# Side-chain replacements in a nanobody against a bacterial DUF433 protein

The site on this bacterial DUF433 domain-containing protein mixes methionines, tyrosines and a proline with charged side chains and exposed loop backbone. A binder has to cover the nonpolar surface while compensating polar groups for the water they lose.

Target sequence: MNLNRITFDPNVMGGKPCIRGMRVTVGTIVGLLATGRSNDEIIEAYPYLEMEDLRQALSYAAWRAEEVDIPVVFS

Starting nanobody: EVQLVESGGGLVQPGGSLTLSCAASGFTEIADLMAWYRQAPGKKRELVAYILLTGTTNYMKSVKGRFTISRDNAKNSVYLQMNSLRAEDTAVYYCAAKYDEDFDLYWGQGTLVTVSS

This is the structural model for those sequences.
Amino acid sequence: MNLNRITFDPNVMGGKPCIRGMRVTVGTIVGLLATGRSNDEIIEAYPYLEMEDLRQALSYAAWRAEEVDIPVVFS
Amino acid sequence: EVQLVESGGGLVQPGGSLTLSCAASGFTEIADLMAWYRQAPGKKRELVAYILLTGTTNYMKSVKGRFTISRDNAKNSVYLQMNSLRAEDTAVYYCAAKYDEDFDLYWGQGTLVTVSS
Repeated sequence: MNLNRITFDPNVMGGKPCIRGMRVTVGTIVGLLATGRSNDEIIEAYPYLEMEDLRQALSYAAWRAEEVDIPVVFS
Repeated sequence: EVQLVESGGGLVQPGGSLTLSCAASGFTEIADLMAWYRQAPGKKRELVAYILLTGTTNYMKSVKGRFTISRDNAKNSVYLQMNSLRAEDTAVYYCAAKYDEDFDLYWGQGTLVTVSS
């Protein structure tokens, strides 16, 4: 899975996953999609975004949603 | 009051060159992204090029290799060097800038570029 458009920089949005170094978080993209907007509607409203940005944001979010936090407990 | 002001448009022959400039004023921060868009009569506004605060650039296919975007953060300004101009580059060119995560682009008033013999 290629996620090269998802960036993590401590100086950008506190290190949250962002799109191509911009102050646009993956959470913002997923939130826009969750309102029922189509990909085309989002690109029209935010023309600096590209279809691949939306695809990678969703892919990242899907990967994170399947992630399991396993407590580090050794007894 | 915040505003973006374009300059440098004009009439040029095919194969010629122009440099567009855009100065932003009234903003307290440096833009995440500065960009140039264009709109030809009867067509939708289209993204020509953008430049991120990091220096990363992107160009639409038809202008790649002919146009160069650059920015001067100290002047809060963005430039578009247009070389090898073609008739299909004729459009009103708009400067745009993004300053936060939840707002639309700020837009300039546009500057006309006409490429004609």

All structures and binding effects here are computed, and none has been tested experimentally. Numbering is sequential along each chain, not by an antibody scheme. Each step is compared with the reference, the best design so far.

## Step 1: Glu101 to Asp and Asp102 to Glu

These CDR3 replacements together increase predicted affinity and are kept. Glu101 lay against target Met13, whereas Asp101 meets target Val24 and hydrogen-bonds to Thr28 and, through its backbone, Tyr46. Glu102 only grazes that tyrosine. The pose shifts and CDR1 loses bonds to target Arg23, so the gain may reflect the whole rearrangement.

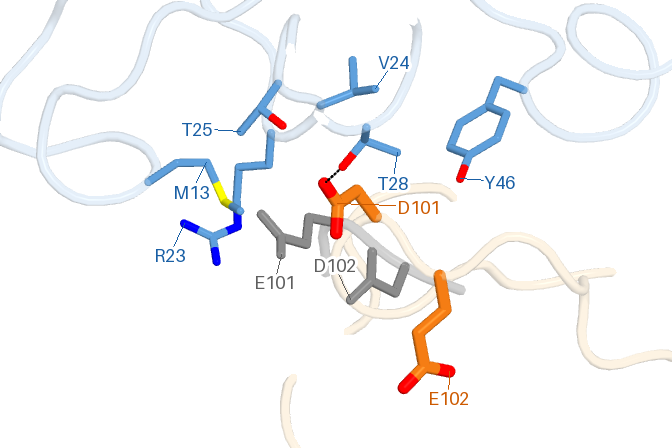
Glu101 to Asp and Asp102 to Glu, with old side chains gray, new ones orange and target residues, including Met13, Thr28 and Tyr46, blue. These views use one predicted model apiece and draw its polar contacts as dashes; the text goes by what most predictions agree on, which may be fewer bonds.

## Step 2: Leu105 to Met

Predicted affinity increases with methionine at this CDR3 position, and it joins the reference. Leucine skimmed target Glu44 and Ala45, while methionine rests on target Pro47. Binder Leu47 also reaches that proline, and binder Asp101 gains hydrogen bonds to target Thr25. The flexible chain may help the loop settle.

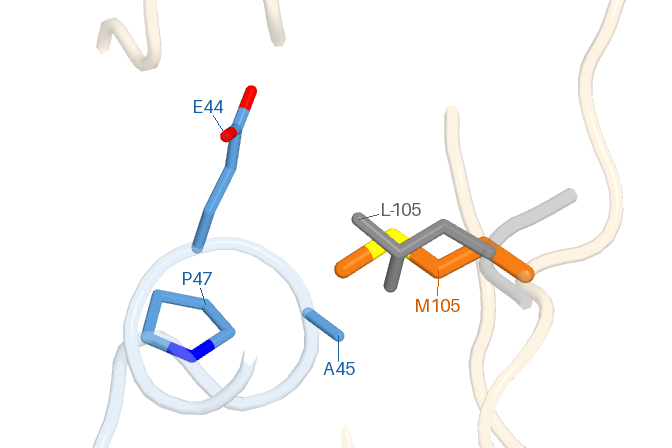
Leu105 to Met beside target Glu44, Ala45 and Pro47.

## Step 3: Leu33 to Phe

Phenylalanine in CDR1 increases predicted affinity and is carried forward. Both side chains contact target Pro47 and Tyr48, but an aromatic face plausibly covers these rings better. Binder Leu52 and Asp100 also gain contact with target Met22 and Met13, respectively.

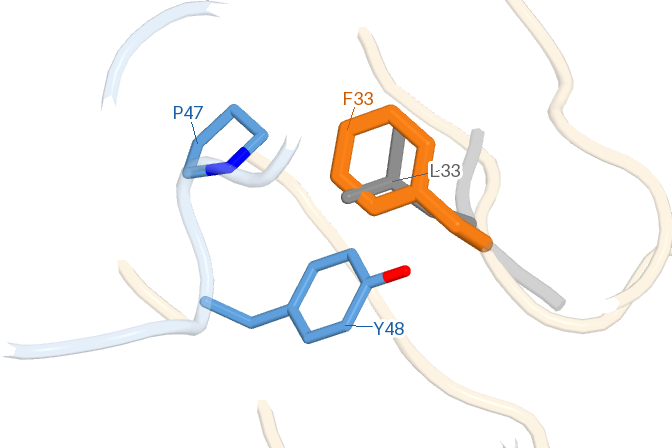
Leu33 to Phe with target Pro47 and Tyr48.

## Step 4: Asp32 to Gln

With this CDR1 replacement, predicted affinity increases, giving a new reference. Aspartate lay against target Arg23. Glutamine keeps that contact, hydrogen-bonds to the arginine's backbone and reaches target Met22, suggesting that reach matters more here than negative charge.

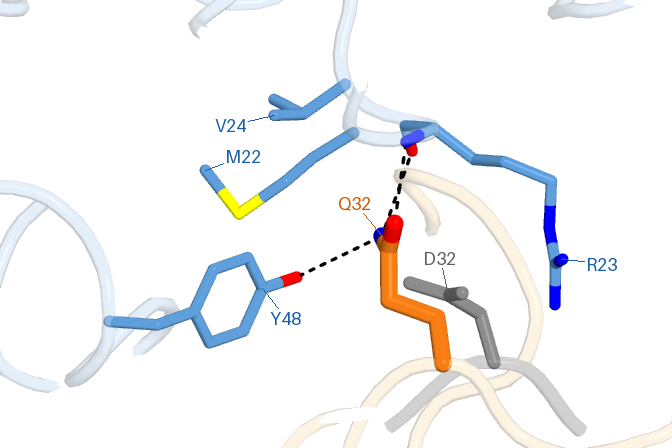
Asp32 to Gln near target Met22 and Arg23.

## Step 5: Phe33 to Pro

Proline in CDR1 decreases predicted affinity sharply, so Phe33 stays. The variant yields no reliable pose to inspect. Losing the ring that covers target Pro47 and Tyr48, or constraining the loop backbone, could be responsible.

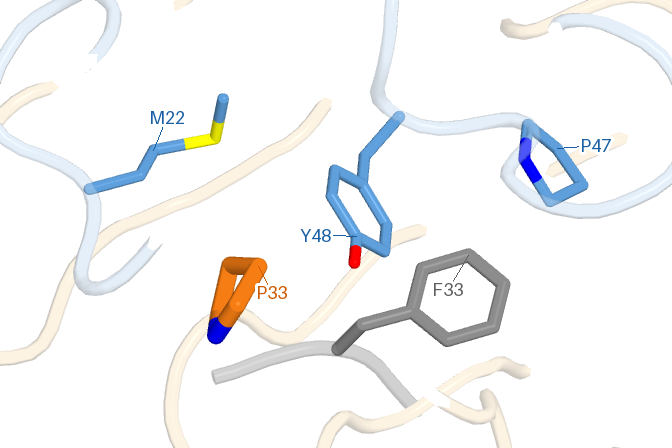
Phe33 to Pro with target Met22, Pro47 and Tyr48.

## Step 6: Glu102 to Asp and Phe103 to Pro

This CDR3 pair brings a large decrease in predicted affinity and is dropped. Phe103 contacts target Leu32, Arg37, Ala45 and Tyr46, while proline only brushes Tyr46. Binder position 102 stays marginal either way, making the lost ring the likelier cause, though it is not isolated.

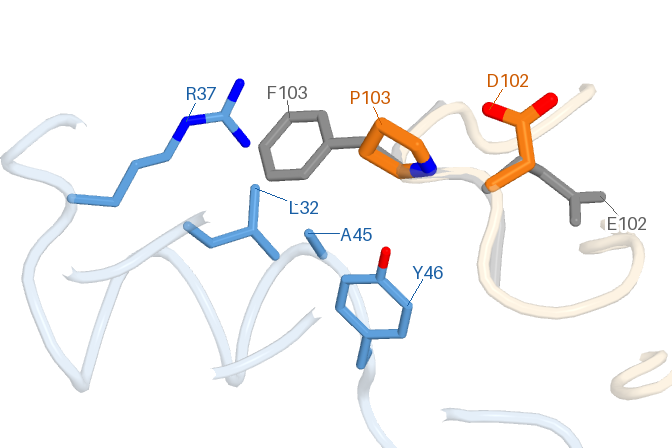
Glu102 to Asp and Phe103 to Pro near target Leu32, Arg37, Ala45 and Tyr46.

## Step 7: Met105 to His

Predicted affinity is essentially unchanged by histidine in CDR3, and the reference keeps methionine. Contact moves from target Pro47 to Ala45, so one contact may compensate for the other.

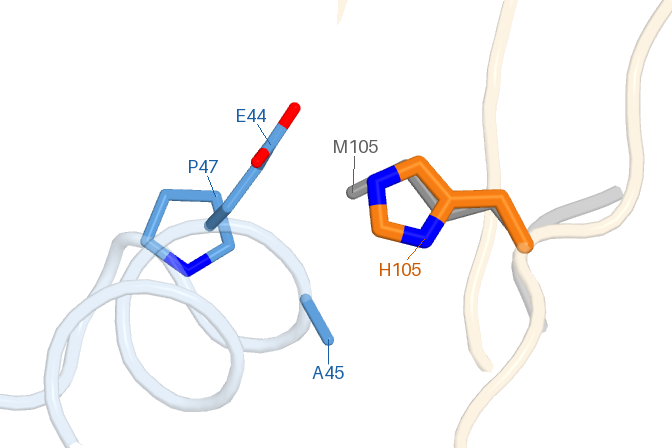
Met105 to His beside target Ala45 and Pro47.

## Step 8: Gln32 to Pro and Phe103 to Glu

Changing CDR1 and CDR3 together greatly decreases predicted affinity, and neither replacement is kept. Pro32 loses glutamine's hold on target Met22 and Arg23. Glu103 forms a salt bridge with target Arg37 and still touches Ala45 and Tyr46, but leaves Leu32. The new charge pair apparently cannot offset the combined losses.

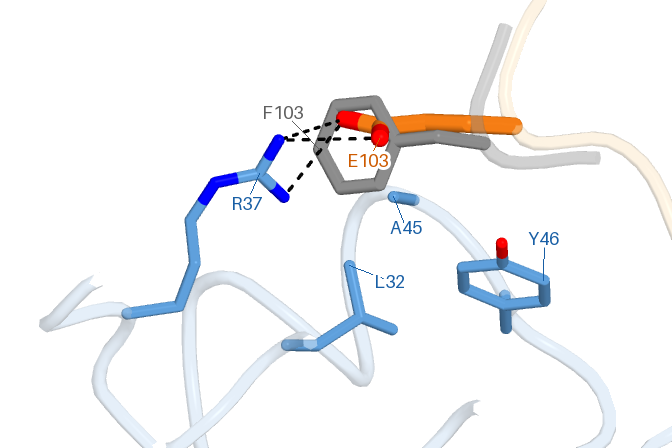
Phe103 to Glu among target Leu32, Arg37, Ala45 and Tyr46.

## Step 9: Phe103 to Arg

Arginine alone at this CDR3 position decreases predicted affinity steeply and is discarded. It holds none of phenylalanine's contacts, and binder Leu47 and Tyr50 leave target Pro47. A positive charge probably suits neither target Leu32 nor nearby Arg37.

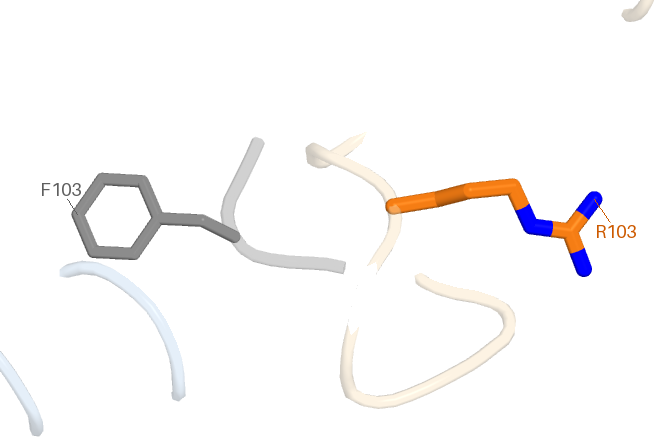
Phe103 to Arg, with the old binder laid onto the new pose.

## Step 10: Phe103 to Ile and Met105 to Tyr

Predicted affinity decreases with these CDR3 replacements, so the reference stands. Ile103 retains phenylalanine's partners and adds a backbone hydrogen bond to target Tyr46. Tyr105 trades target Pro47 for hydrogen bonds to the backbone of Glu44 and Ala45. Poorer nonpolar coverage at either position could explain the loss.

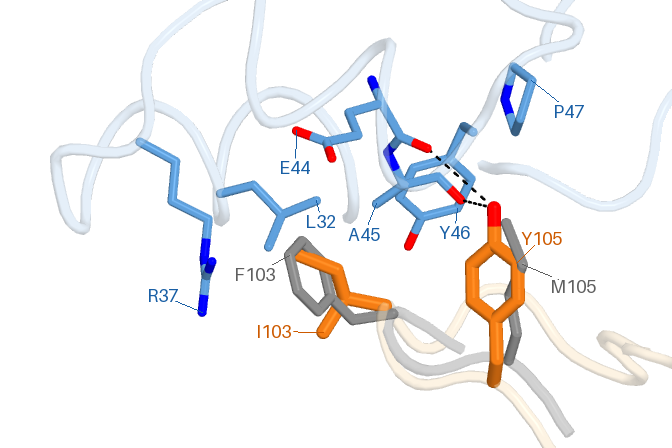
Phe103 to Ile and Met105 to Tyr with target Leu32, Glu44, Ala45, Tyr46 and Pro47.

## Step 11: Asp101 to Asn

The neutral amide in CDR3 decreases predicted affinity and is not adopted. Hydrogen bonds to target Thr25, Thr28 and Tyr46 persist, but packing moves from Val24 to Met13, and the backbone pairing with target Arg23 disappears. A short carboxylate may fit the threonines better.

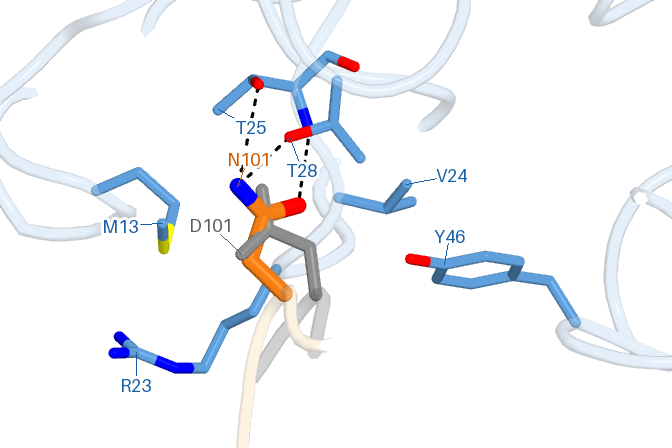
Asp101 to Asn near target Met13, Arg23, Thr25 and Thr28.

## Step 12: Lys98 to Phe and Tyr99 to Leu

A large decrease in predicted affinity rules out this CDR3 pair. Lys98 hydrogen-bonds to the backbone of target Ala45 and lies along Tyr46 and Tyr48. In a shifted pose, Phe98 meets target Met22, Val24 and Tyr48, while Leu99 loses the backbone bond to Arg23. Binder Phe33, Leu47 and Tyr50 all leave target Pro47, which probably adds to the cost.

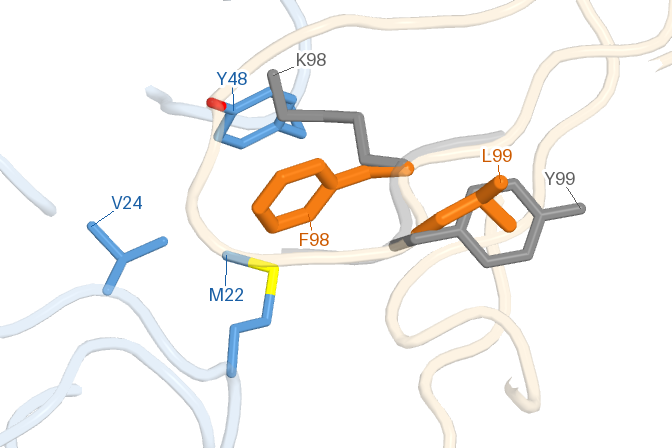
Lys98 to Phe and Tyr99 to Leu near target Met22, Val24 and Tyr48, with the old binder laid onto the new pose.

## Step 13: Leu52 to Ile

This CDR2 replacement leaves predicted affinity about level, and leucine stays. Both isomers touch target Tyr48, a contact that seems indifferent to where the chain branches.

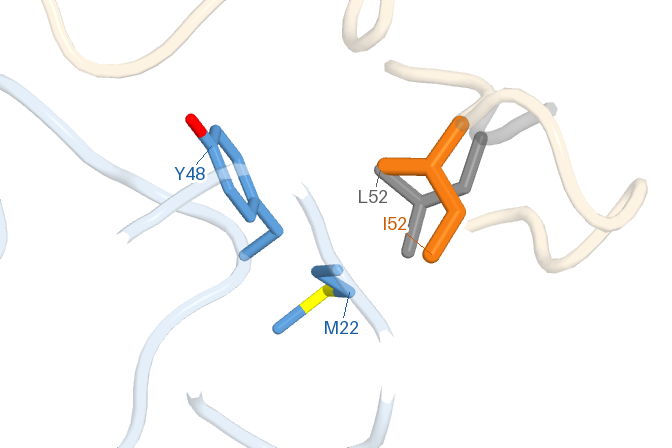
Leu52 to Ile beside target Met22 and Tyr48.

## Step 14: Lys98 to Tyr

Predicted affinity decreases greatly with tyrosine here in CDR3, so lysine remains. No dependable pose emerges. As with phenylalanine, a bulky ring may be unable to mimic the slender chain that reaches the backbone of target Ala45.

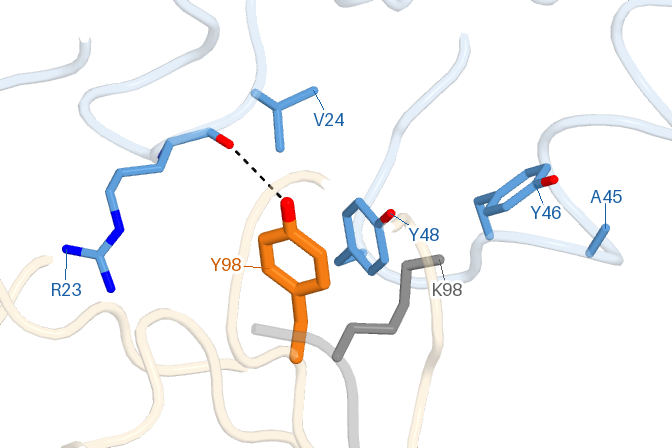
Lys98 to Tyr with target Ala45, Tyr46 and Tyr48.

## Step 15: Tyr99 to Arg

Arginine at this CDR3 position decreases predicted affinity and is set aside. The hydrogen bond from Tyr99's backbone to target Arg23 is lost, as is binder Gln32's bond to that residue. Repulsion between the arginines is a plausible cause.

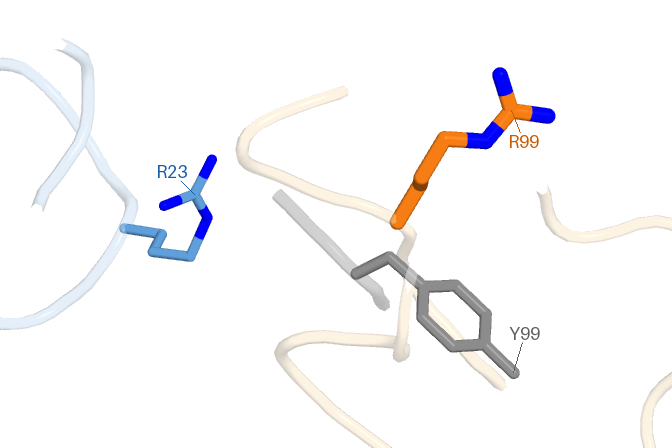
Tyr99 to Arg near target Arg23.

## Step 16: Asp101 to Ser

Predicted affinity decreases sharply with serine in CDR3, and aspartate is retained. Serine preserves much of the hydrogen bonding but loses target Val24 and bonds to Thr25 only at its backbone. These modest differences do not explain so large a drop, though the missing charge may contribute.

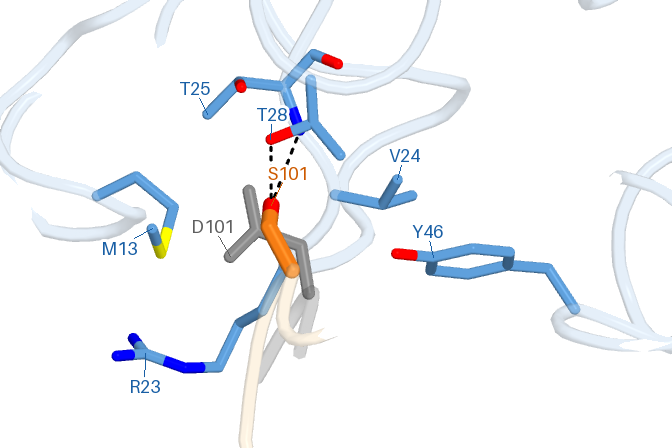
Asp101 to Ser among target Val24, Thr25, Thr28 and Tyr46.

## Step 17: Gln32 to Asp and Phe103 to Pro

Together, these CDR1 and CDR3 replacements strongly decrease predicted affinity, leaving the reference unchanged. Asp32 keeps glutamine's contacts and adds a salt bridge to target Arg23, while Pro103 retains only target Tyr46. Step 4 suggests some cost from aspartate, but the lost ring probably matters more.

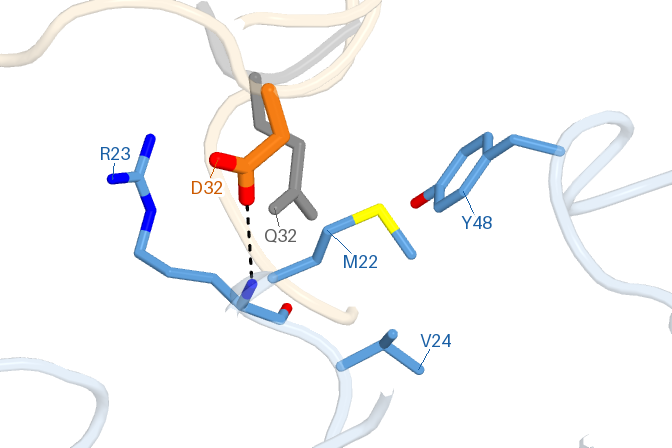
Gln32 to Asp near target Met22 and Arg23.

## Step 18: Tyr50 to Asn

Asparagine in CDR2 decreases predicted affinity and is not kept. Tyrosine lies against target Pro47 and Tyr48, whereas asparagine makes no lasting contact, presumably being too short and polar to cover them.

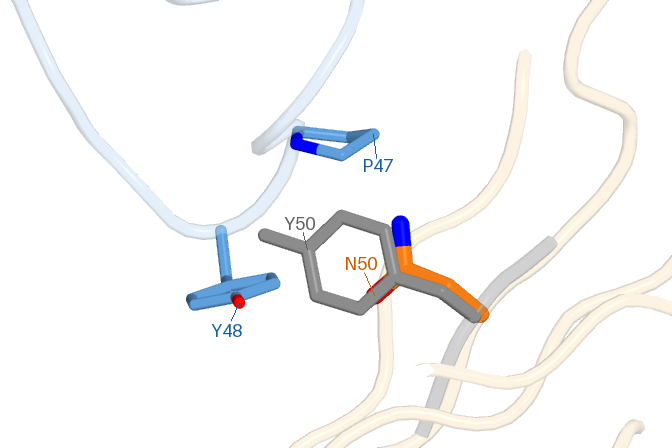
Tyr50 to Asn with target Pro47 and Tyr48.

## The final design

The best design is the reference from step 4, carrying Gln32, Phe33, Asp101, Glu102 and Met105. Its predicted affinity is far above that of the start, and its interface is modeled with confidence.

Final sequence: EVQLVESGGGLVQPGGSLTLSCAASGFTEIAQFMAWYRQAPGKKRELVAYILLTGTTNYMKSVKGRFTISRDNAKNSVYLQMNSLRAEDTAVYYCAAKYDDEFDMYWGQGTLVTVSS

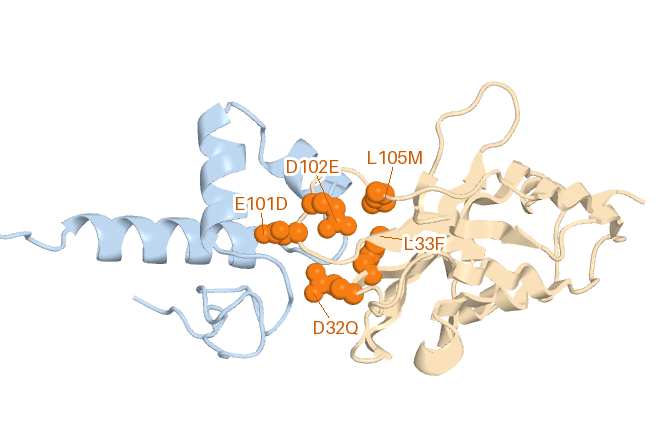
The final complex, with the target pale blue, the binder pale orange and side chains that differ from the start as orange spheres.

## What this target wants from a binder

The predictions favor aromatic cover on two patches: binder Phe33 and Tyr50 over target Pro47 and Tyr48, and binder Phe103 against target Leu32, Arg37, Ala45 and Tyr46. They also favor polar side chains of suitable reach: a short carboxylate at binder position 101 for target Thr25 and Thr28, lysine at 98 for the backbone of target Ala45, and glutamine at 32 for that of target Arg23.

On the binder, position 52 tolerates isoleucine and 105 histidine. The predictions argue against proline at 33, aromatic rings at 98, arginine in place of Tyr99, asparagine or serine at 101, and charge or proline at 103. In the variants that add a salt bridge while giving up Phe103, predicted affinity still falls steeply.